Side-chain swaps in a minibinder for a tail fiber domain-containing protein

The target sequence came from a tail fiber domain-containing protein of Zooshikella ganghwensis: MATIDIKTNVLPLQKSLDKLITINSISYNYDIPMSEEHNALIQSLPVSDQQNCSAKFNKLAQIQSERLGVIAQDVQTVFPELVSNKCGYLQVDYVGLIPIMIEAIKELKQEINDLKTSNLDKAY

The starting binder had 66 residues: GESEEEVLERLAREFAESFRKALDQIVEAARDEGQEVDEDLVKEAKRLGQEVARELLEEALEALRN

This is the structural model for those sequences.
Amino acid sequence: MATIDIKTNVLPLQKSLDKLITINSISYNYDIPMSEEHNALIQSLPVSDQQNCSAKFNKLAQIQSERLGVIAQDVQTVFPELVSNKCGYLQVDYVGLIPIMIEAIKELKQEINDLKTSNLDKAY
Amino acid sequence: GESEEEVLERLAREFAESFRKALDQIVEAARDEGQEVDEDLVKEAKRLGQEVARELLEEALEALRN
Repeated sequence: MATIDIKTNVLPLQKSLDKLITINSISYNYDIPMSEEHNALIQSLPVSDQQNCSAKFNKLAQIQSERLGVIAQDVQTVFPELVSNKCGYLQVDYVGLIPIMIEAIKELKQEINDLKTSNLDKAY
Repeated sequence: GESEEEVLERLAREFAESFRKALDQIVEAARDEGQEVDEDLVKEAKRLGQEVARELLEEALEALRN
């Protein structure tokens, strides 16, 4: 079976480590607005977004436990492509953080390799 | 008391564990919001984190012996 390449404008990520260290990690609980406020918020959205955003809020409202995450405003500053406001709240694309974390760890690996090379040069 | 080598080994282990835990937390947050997670990508990220932890330890131990 043949496959096709569906990606275009492929560019490497840059400075992911420097950007990631500016994002503050937090703990939080979801506080989803009461039913009346929820309905008003949903109806203020474009009609095409209402069903999707309503479903997202209903799912989040079921979560009562403490969660760990990141401050969306911090993410927006360095990775605006990962933050949307379609549902009236800043939403982080957490899946998108995974390749950024991979690139950051690769950047750290390169720094370690650079240090290793520098130490060998100083030794002889 | 811990030797300097034992401290470095512990710090490397803690780095790898912290990175793994951060990835697990990101995956959990993604699933809470209904985002589809590529499990192979997460597995590769965890493997890379462990590899970097090992390399950092090796470099730190080499520096300590000099």

The binder's two helices lay along a helical stretch of the target, hydrophobic from Tyr94 to Ile112 and edged by Lys106, Lys109 and Lys116. The end of the first helix and the connecting loop met target Lys59, Ile63, Arg67 and the backbone around Val92. All structures and binding outcomes here were predictions, with no measured affinities behind them.

Each mutant was built on, and compared with, the best design so far, called the template. Swapped residues always belonged to the binder, and their contact partners to the target.

1. The first mutant had valine in place of Leu8, serine in place of Gln25 and lysine in place of Ala63. Only Gln25 had touched the target steadily, at Leu68. The calculation favored this mutant, which became the template. Ser25 still met Leu68, Val8 stayed uninvolved, and Lys63 grazed Leu115 and Asn119, differences too small to explain the gain.

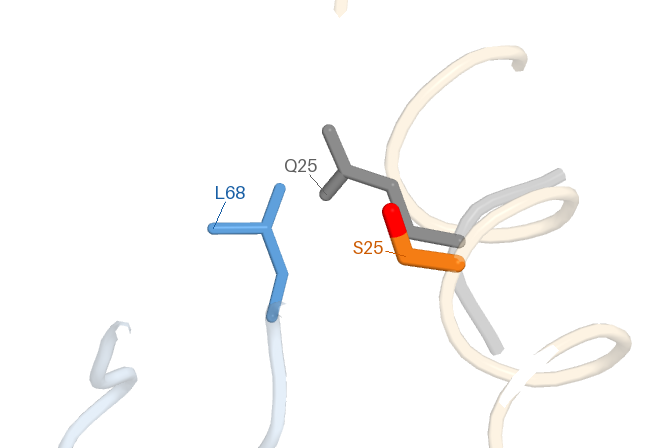
Serine in place of Gln25 near Leu68, with the old side chain gray, the new one orange and the target blue. Throughout, dashed lines are the polar contacts of just the one model drawn; the text counts only contacts that most of the models share.

2. Valine in place of Ala29, isoleucine in place of Leu41 and serine in place of Val52 altered contacts with target Tyr94, Ile98/Ile102 and Ile105/Lys109, respectively. The set was expected to hurt badly. No reliable binding arrangement emerged, although all three new residues form helices less readily than alanine or leucine, which may have contributed.

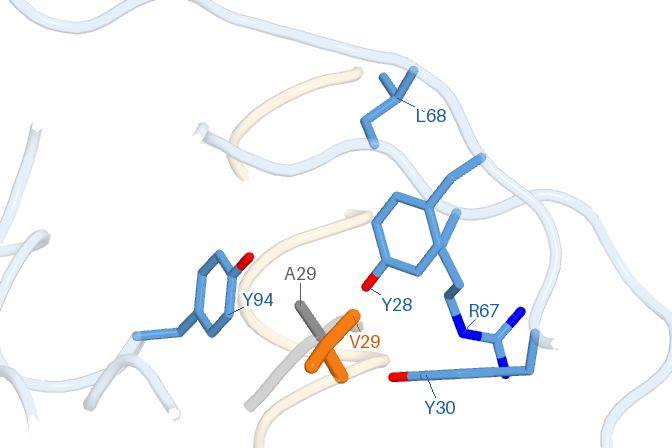
Valine in place of Ala29, with target Tyr28, Arg67 and Tyr94.

3. This mutant carried leucine in place of Phe19, isoleucine in place of Ala29 and leucine in place of Glu51. The originals had met target Met101/Ile105, Tyr94 and Lys109, respectively. The calculation disfavored it. Ile29 additionally reached Tyr28 and Arg67, but Leu19 lost Met101 and the salt bridge from position 51 vanished. Binder Gln35 also lost backbone hydrogen bonds to Val92 and Val95, suggesting a displaced loop.

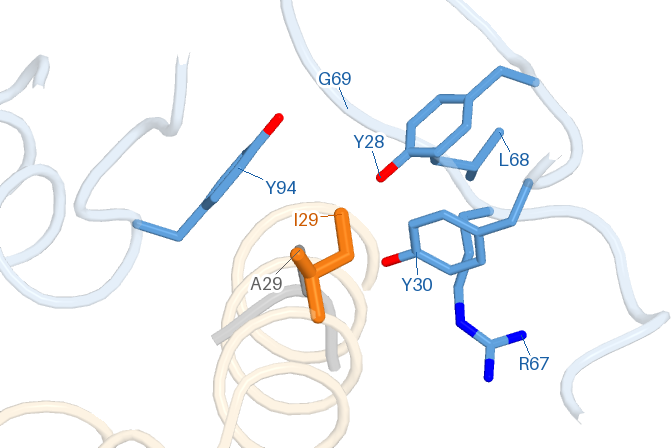
Isoleucine in place of Ala29, with target Tyr28, Arg67 and Tyr94.

4. Next came asparagine in place of Ile26, aspartate in place of Gly34 and tyrosine in place of Glu59. Ile26 had lain against target Tyr94 and Leu97, Gly34 had brushed Lys59, and Glu59 had met Lys116 and Asn119. The swaps were expected to help and entered the template. Asn26 added a hydrogen bond to the Tyr94 backbone, Asp34 formed a salt bridge with Lys59, and Tyr59 added Leu115. Each kept its old partners, so any could have contributed. Binder Asp32 also gained a hydrogen bond to Tyr30.

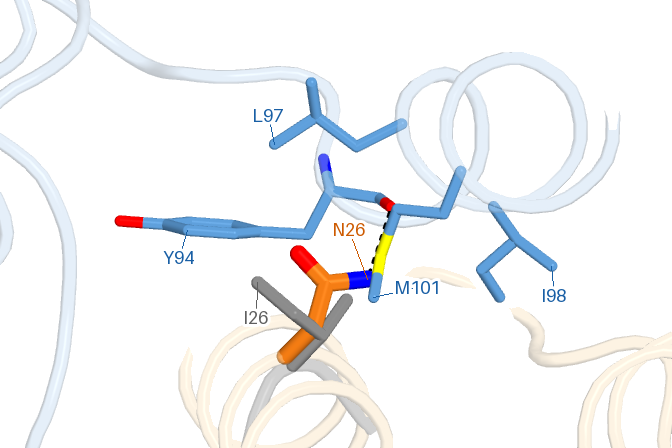
Asparagine in place of Ile26, with target Tyr94 and Leu97.

5. Asparagine in place of Asp32 came with proline in place of Leu56 and tryptophan in place of Lys63. Asp32 had engaged target Tyr30, Ile63 and Arg67, Leu56 had rested on Ile112, and Lys63 had skimmed Asn119. The mutant was strongly disfavored by the calculation and could not be placed with confidence. Proline probably disrupted the second helix, and neutral asparagine could not form a salt bridge with Arg67.

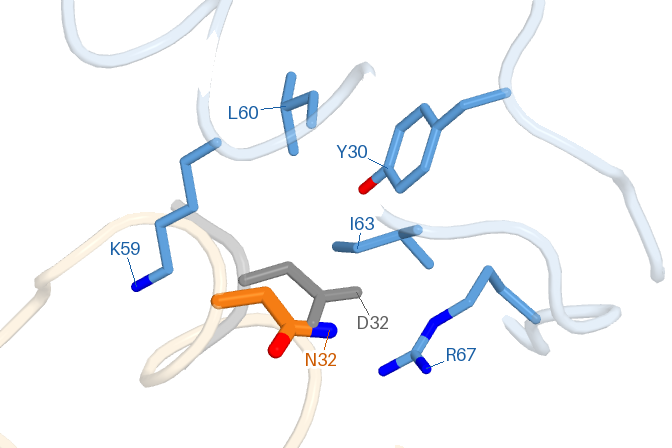
Asparagine in place of Asp32, with target Tyr30, Ile63 and Arg67.

6. The swaps were lysine in place of Ala30, isoleucine in place of Ala45 and aspartate in place of Glu55. The alanines had sat near target Tyr94/Val95 and against Ile102, while Glu55 had paired with Lys109. Together they were expected to hurt greatly. The complex was uncertain, leaving crowding at the alanine sites as only a possible reason.

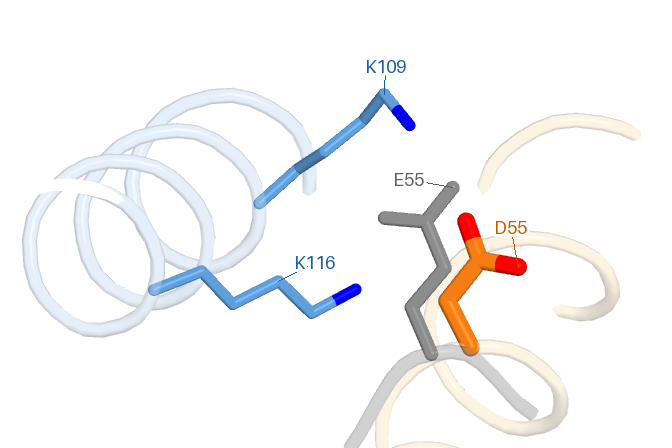
Aspartate in place of Glu55, overlaid on the template's pose, with target Lys109 and Lys116.

7. Methionine in place of Leu23, which had touched target Met101, accompanied aspartate in place of Glu28 and asparagine in place of Asp32, both salt-bridged to Arg67. The calculation disfavored the result. Met23 gained Ile98, but both salt bridges disappeared, along with the hydrogen bond to Tyr30. Arg67 seemed to need acids long enough to reach it.

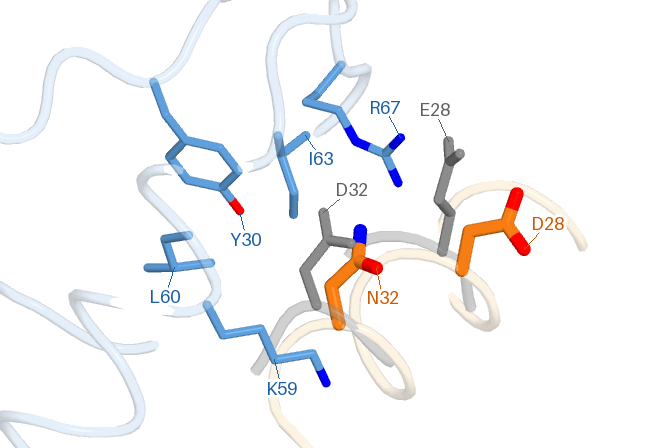
Asparagine in place of Asp32 and aspartate in place of Glu28, with target Tyr30 and Arg67.

8. This mutant had glycine in place of Gln35, alanine in place of Val52 and alanine in place of Glu55. Gln35 had hydrogen-bonded to the target backbone at Val92, Tyr94 and Val95, Val52 had met Ile105 and Lys109, and Glu55 had paired with Lys109. The swaps were expected to hurt. Gly35 and Ala52 made only glancing contact, and Ala55 rested on Ile112. The lost polar bonds apparently outweighed a new salt bridge between binder Glu58 and Lys116.

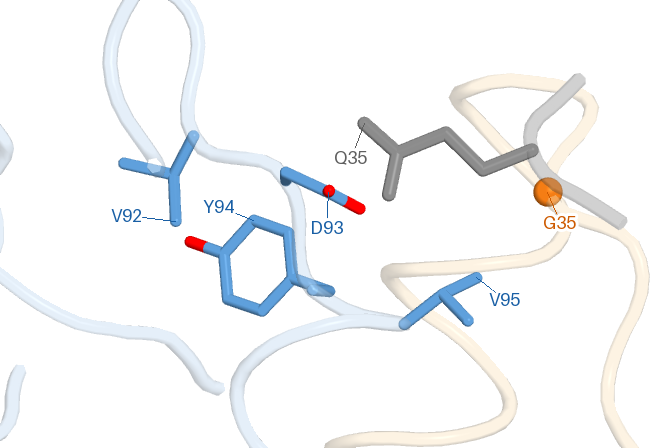
Glycine in place of Gln35, with target Val92 to Val95.

9. Leucine in place of Phe19, histidine in place of Glu28 and methionine in place of Leu41 changed the partners of target Met101/Ile105, Arg67 and Ile98/Ile102, respectively. This combination was disfavored by the calculation. Met41 added Pro99, but Leu19 again fell short of Met101 and His28 left Arg67, probably the costlier changes.

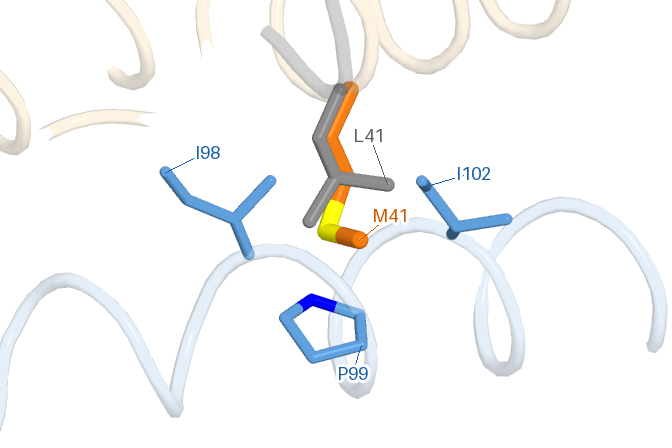
Methionine in place of Leu41, with target Ile98, Pro99 and Ile102.

10. Tyrosine in place of Phe19 and tyrosine in place of Ala29 came with serine in place of Tyr59. The originals had lain against target Met101/Ile105, Tyr94 and Leu115/Lys116, respectively. The set was expected to hurt severely. Tyr19 and Tyr29 gained backbone hydrogen bonds to Met101 and Leu68, while Ser59 lost Leu115 and the bond to Asn119. That loss, or strain from a ring at position 29, may have dominated.

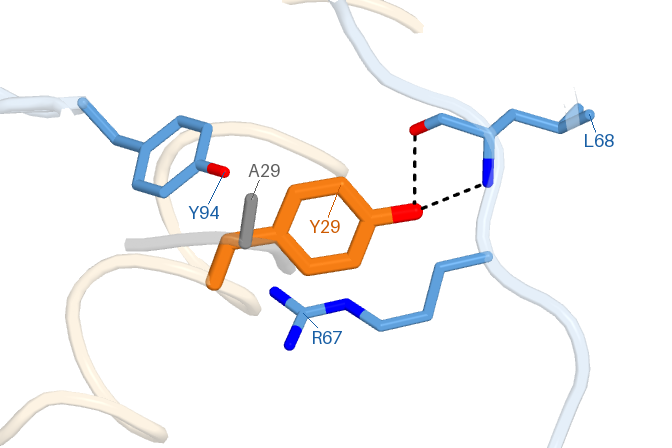
Tyrosine in place of Ala29, with target Arg67, Leu68 and Tyr94.

11. The mutant combined arginine in place of Leu11, valine in place of Leu23 and valine in place of Asn26. Leu11 had lacked a steady partner, Leu23 had met target Met101, and Asn26 had engaged Tyr94 and Leu97. The calculation disfavored it. Arg11 stayed uninvolved, Val23 scarcely reached Met101, and Val26 kept only nonpolar contact with Tyr94. The valines presumably lacked the needed length and polarity, respectively.

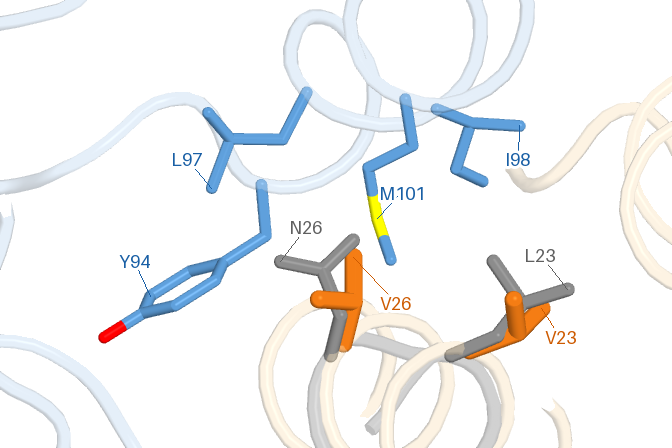
Valine in place of Asn26 and of Leu23, with target Tyr94, Leu97 and Met101.

12. Aspartate in place of Glu28, valine in place of Ala30 and serine in place of Ala45 altered residues beside target Arg67, Tyr94/Val95 and Ile102, respectively. The calculation strongly disfavored them and gave no dependable complex. Aspartate's short reach, seen in mutant 7, and a hydroxyl facing hydrophobic Ile102 were plausible liabilities.

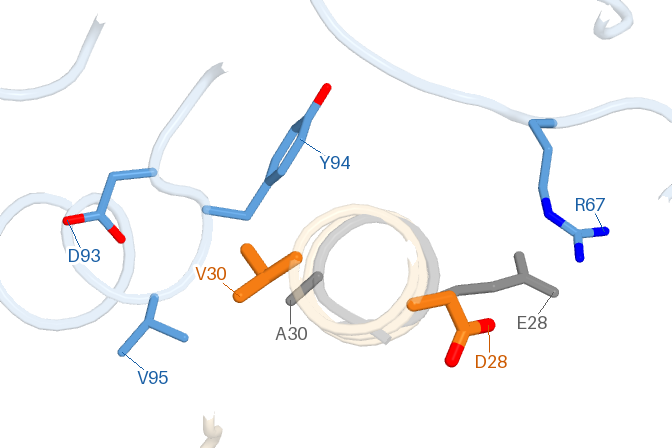
Aspartate in place of Glu28 and valine in place of Ala30, overlaid on the template's pose, with target Arg67, Tyr94 and Val95.

13. Proline in place of Asp38 accompanied alanine in place of Val52 and methionine in place of Leu56. Asp38 had lacked a steady partner, Val52 had met target Ile105 and Lys109, and Leu56 had met Ile112. The mutant was favored by the calculation and became the template. Pro38 settled against Val95, Ala52 kept only Lys109, and Met56 spanned Leu108 and Ile112. The added hydrophobic contact likely helped, and proline may have stiffened the loop.

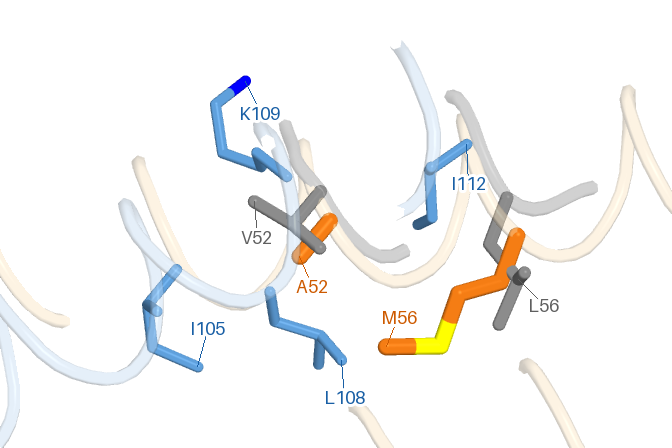
Alanine in place of Val52 and methionine in place of Leu56, with target Leu108, Lys109 and Ile112.

14. The swaps were isoleucine in place of Glu33, methionine in place of Gln35 and phenylalanine in place of Pro38. Glu33 had bonded to target Lys56 and Tyr89, Gln35 to the backbone around Tyr94, and Pro38 had touched Val95. They were expected to hurt badly, and the binding arrangement was unresolved. Hydrophobic side chains presumably could not replace this polar network.

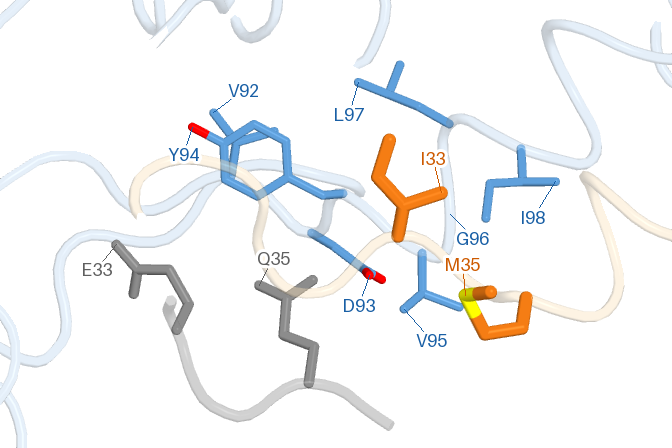
Isoleucine in place of Glu33 and methionine in place of Gln35, overlaid on the template's pose, with target Val92 to Ile98.

15. This mutant carried tyrosine in place of Phe19, methionine in place of Asn26 and glutamate in place of Asp32. The originals had engaged target Met101/Ile105, Tyr94 and Tyr30/Ile63/Arg67, respectively. The calculation disfavored it heavily. Tyr19 kept its partners, Met26 spread onto Leu97 and Met101, and Glu32 retained the salt bridge. However, the swapped positions lost hydrogen bonds to Tyr94 and Tyr30, suggesting that precise polar geometry mattered beyond charge.

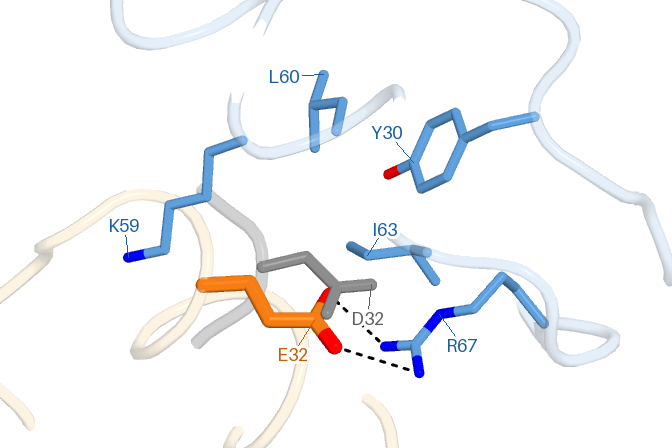
Glutamate in place of Asp32, with target Tyr30, Lys59 and Arg67.

16. Valine in place of Asn26, aspartate in place of Glu55 and glutamate in place of Tyr59 changed the partners of target Tyr94, Lys109 and Leu115/Lys116/Asn119, respectively. The swaps were expected to hurt. Asp55 kept its salt bridge, but Val26 lost the backbone hydrogen bond and Glu59 lost Leu115. Giving up these two gains from mutant 4 was the likely cost.

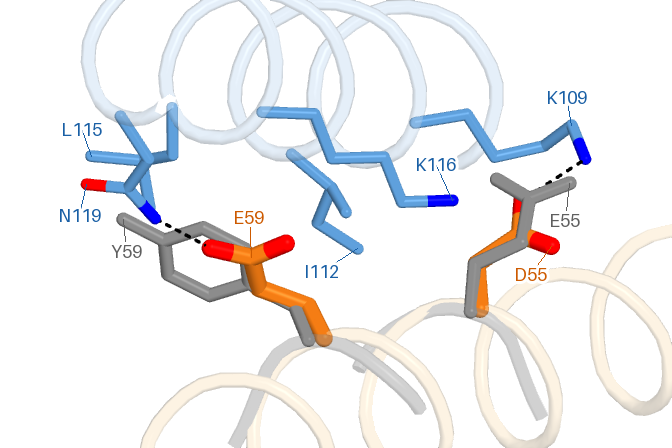
Glutamate in place of Tyr59 and aspartate in place of Glu55, with target Lys109, Leu115 and Lys116.

17. Histidine in place of Asn26 came with asparagine in place of Asp32 and alanine in place of Val42. The first two had bonded to target Tyr94 and Tyr30/Arg67, while Val42 had grazed Ile98. The mutant was sharply disfavored by the calculation, with no trustworthy pose. Losing the charge at position 32 was again a suspect.

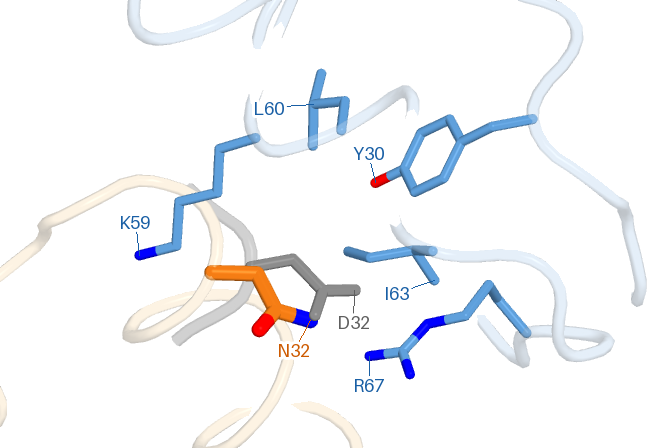
Asparagine in place of Asp32, with target Tyr30, Lys59 and Arg67.

18. The swaps were valine in place of Ala30, isoleucine in place of Asp32 and asparagine in place of Lys63. Ala30 had brushed target Tyr94/Val95, Asp32 had bonded to Tyr30 and Arg67, and Lys63 had skimmed Asn119. They were expected to hurt greatly. Val30 made fuller contact and Asn63 hydrogen-bonded to Asn119, but Ile32 lost both bonds. Binder Ser25 and Glu28 also lost packing, suggesting a shifted first helix.

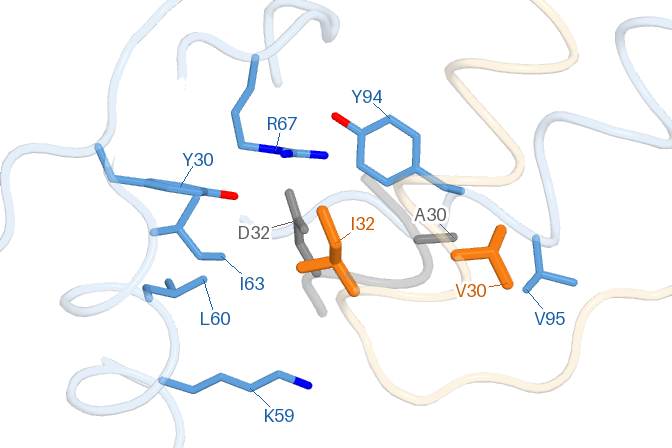
Isoleucine in place of Asp32 and valine in place of Ala30, with target Tyr30, Arg67, Tyr94 and Val95.

19. Alanine in place of Phe15, valine in place of Leu23 and glutamine in place of Glu36 altered residues beside target Ile105/Leu108, Met101 and, marginally, Val95. The calculation disfavored the mutant. Gln36 changed little, but Ala15 lost contact and Val23 hardly reached Met101. The smaller side chains probably left the hydrophobic interface underfilled.

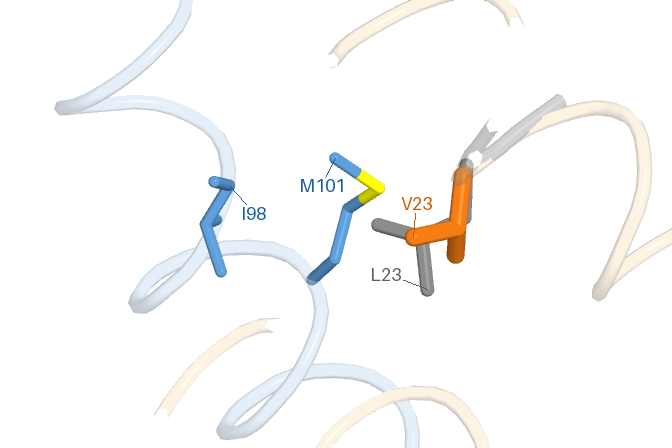
Valine in place of Leu23, with target Ile98 and Met101.

The best design was mutant 13, which also carried the swaps of mutants 1 and 4. The calculation favored it by a large margin over the start and modelled its interface confidently: GESEEEVVERLAREFAESFRKALDSNVEAARDEDQEVPEDLVKEAKRLGQEAAREMLEYALEKLRN

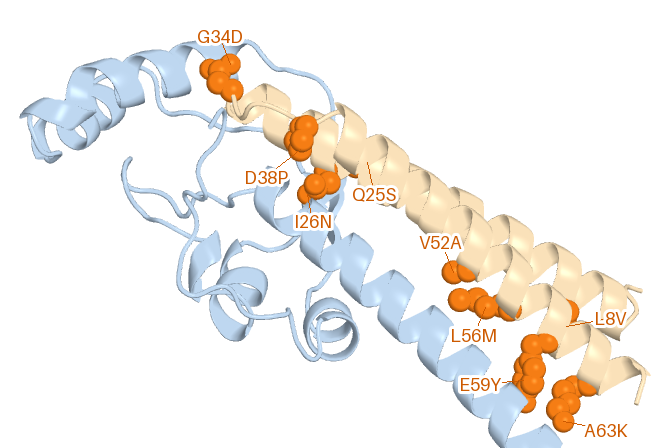
The final complex, with the target pale blue, the binder pale orange and side chains differing from the start as orange spheres.

The predictions favored hydrophobic cover along the target helix, from binder Phe15, Phe19, Leu23, Leu41, Leu48 and Met56, with Pro38 on target Val95 and Tyr59 on Leu115. They also favored a precise polar cluster. Binder Glu28 and Asp32 paired with target Arg67, Glu33 with Lys56 and Asp34 with Lys59, while the amides of Asn26 and Gln35 bonded to the backbone around Tyr94. Farther along, binder Glu51 and Glu55 met target Lys109.

Because swaps came in threes, no single effect was isolated. The predictions nevertheless argued against replacing Asp32, even with glutamate, removing either amide, shrinking Phe15, Phe19 or Leu23, enlarging the alanines at 29, 30 and 45, or putting proline within a helix. Extra contacts did not rescue mutants that gave up the hydrogen bonds and salt bridges of the polar cluster.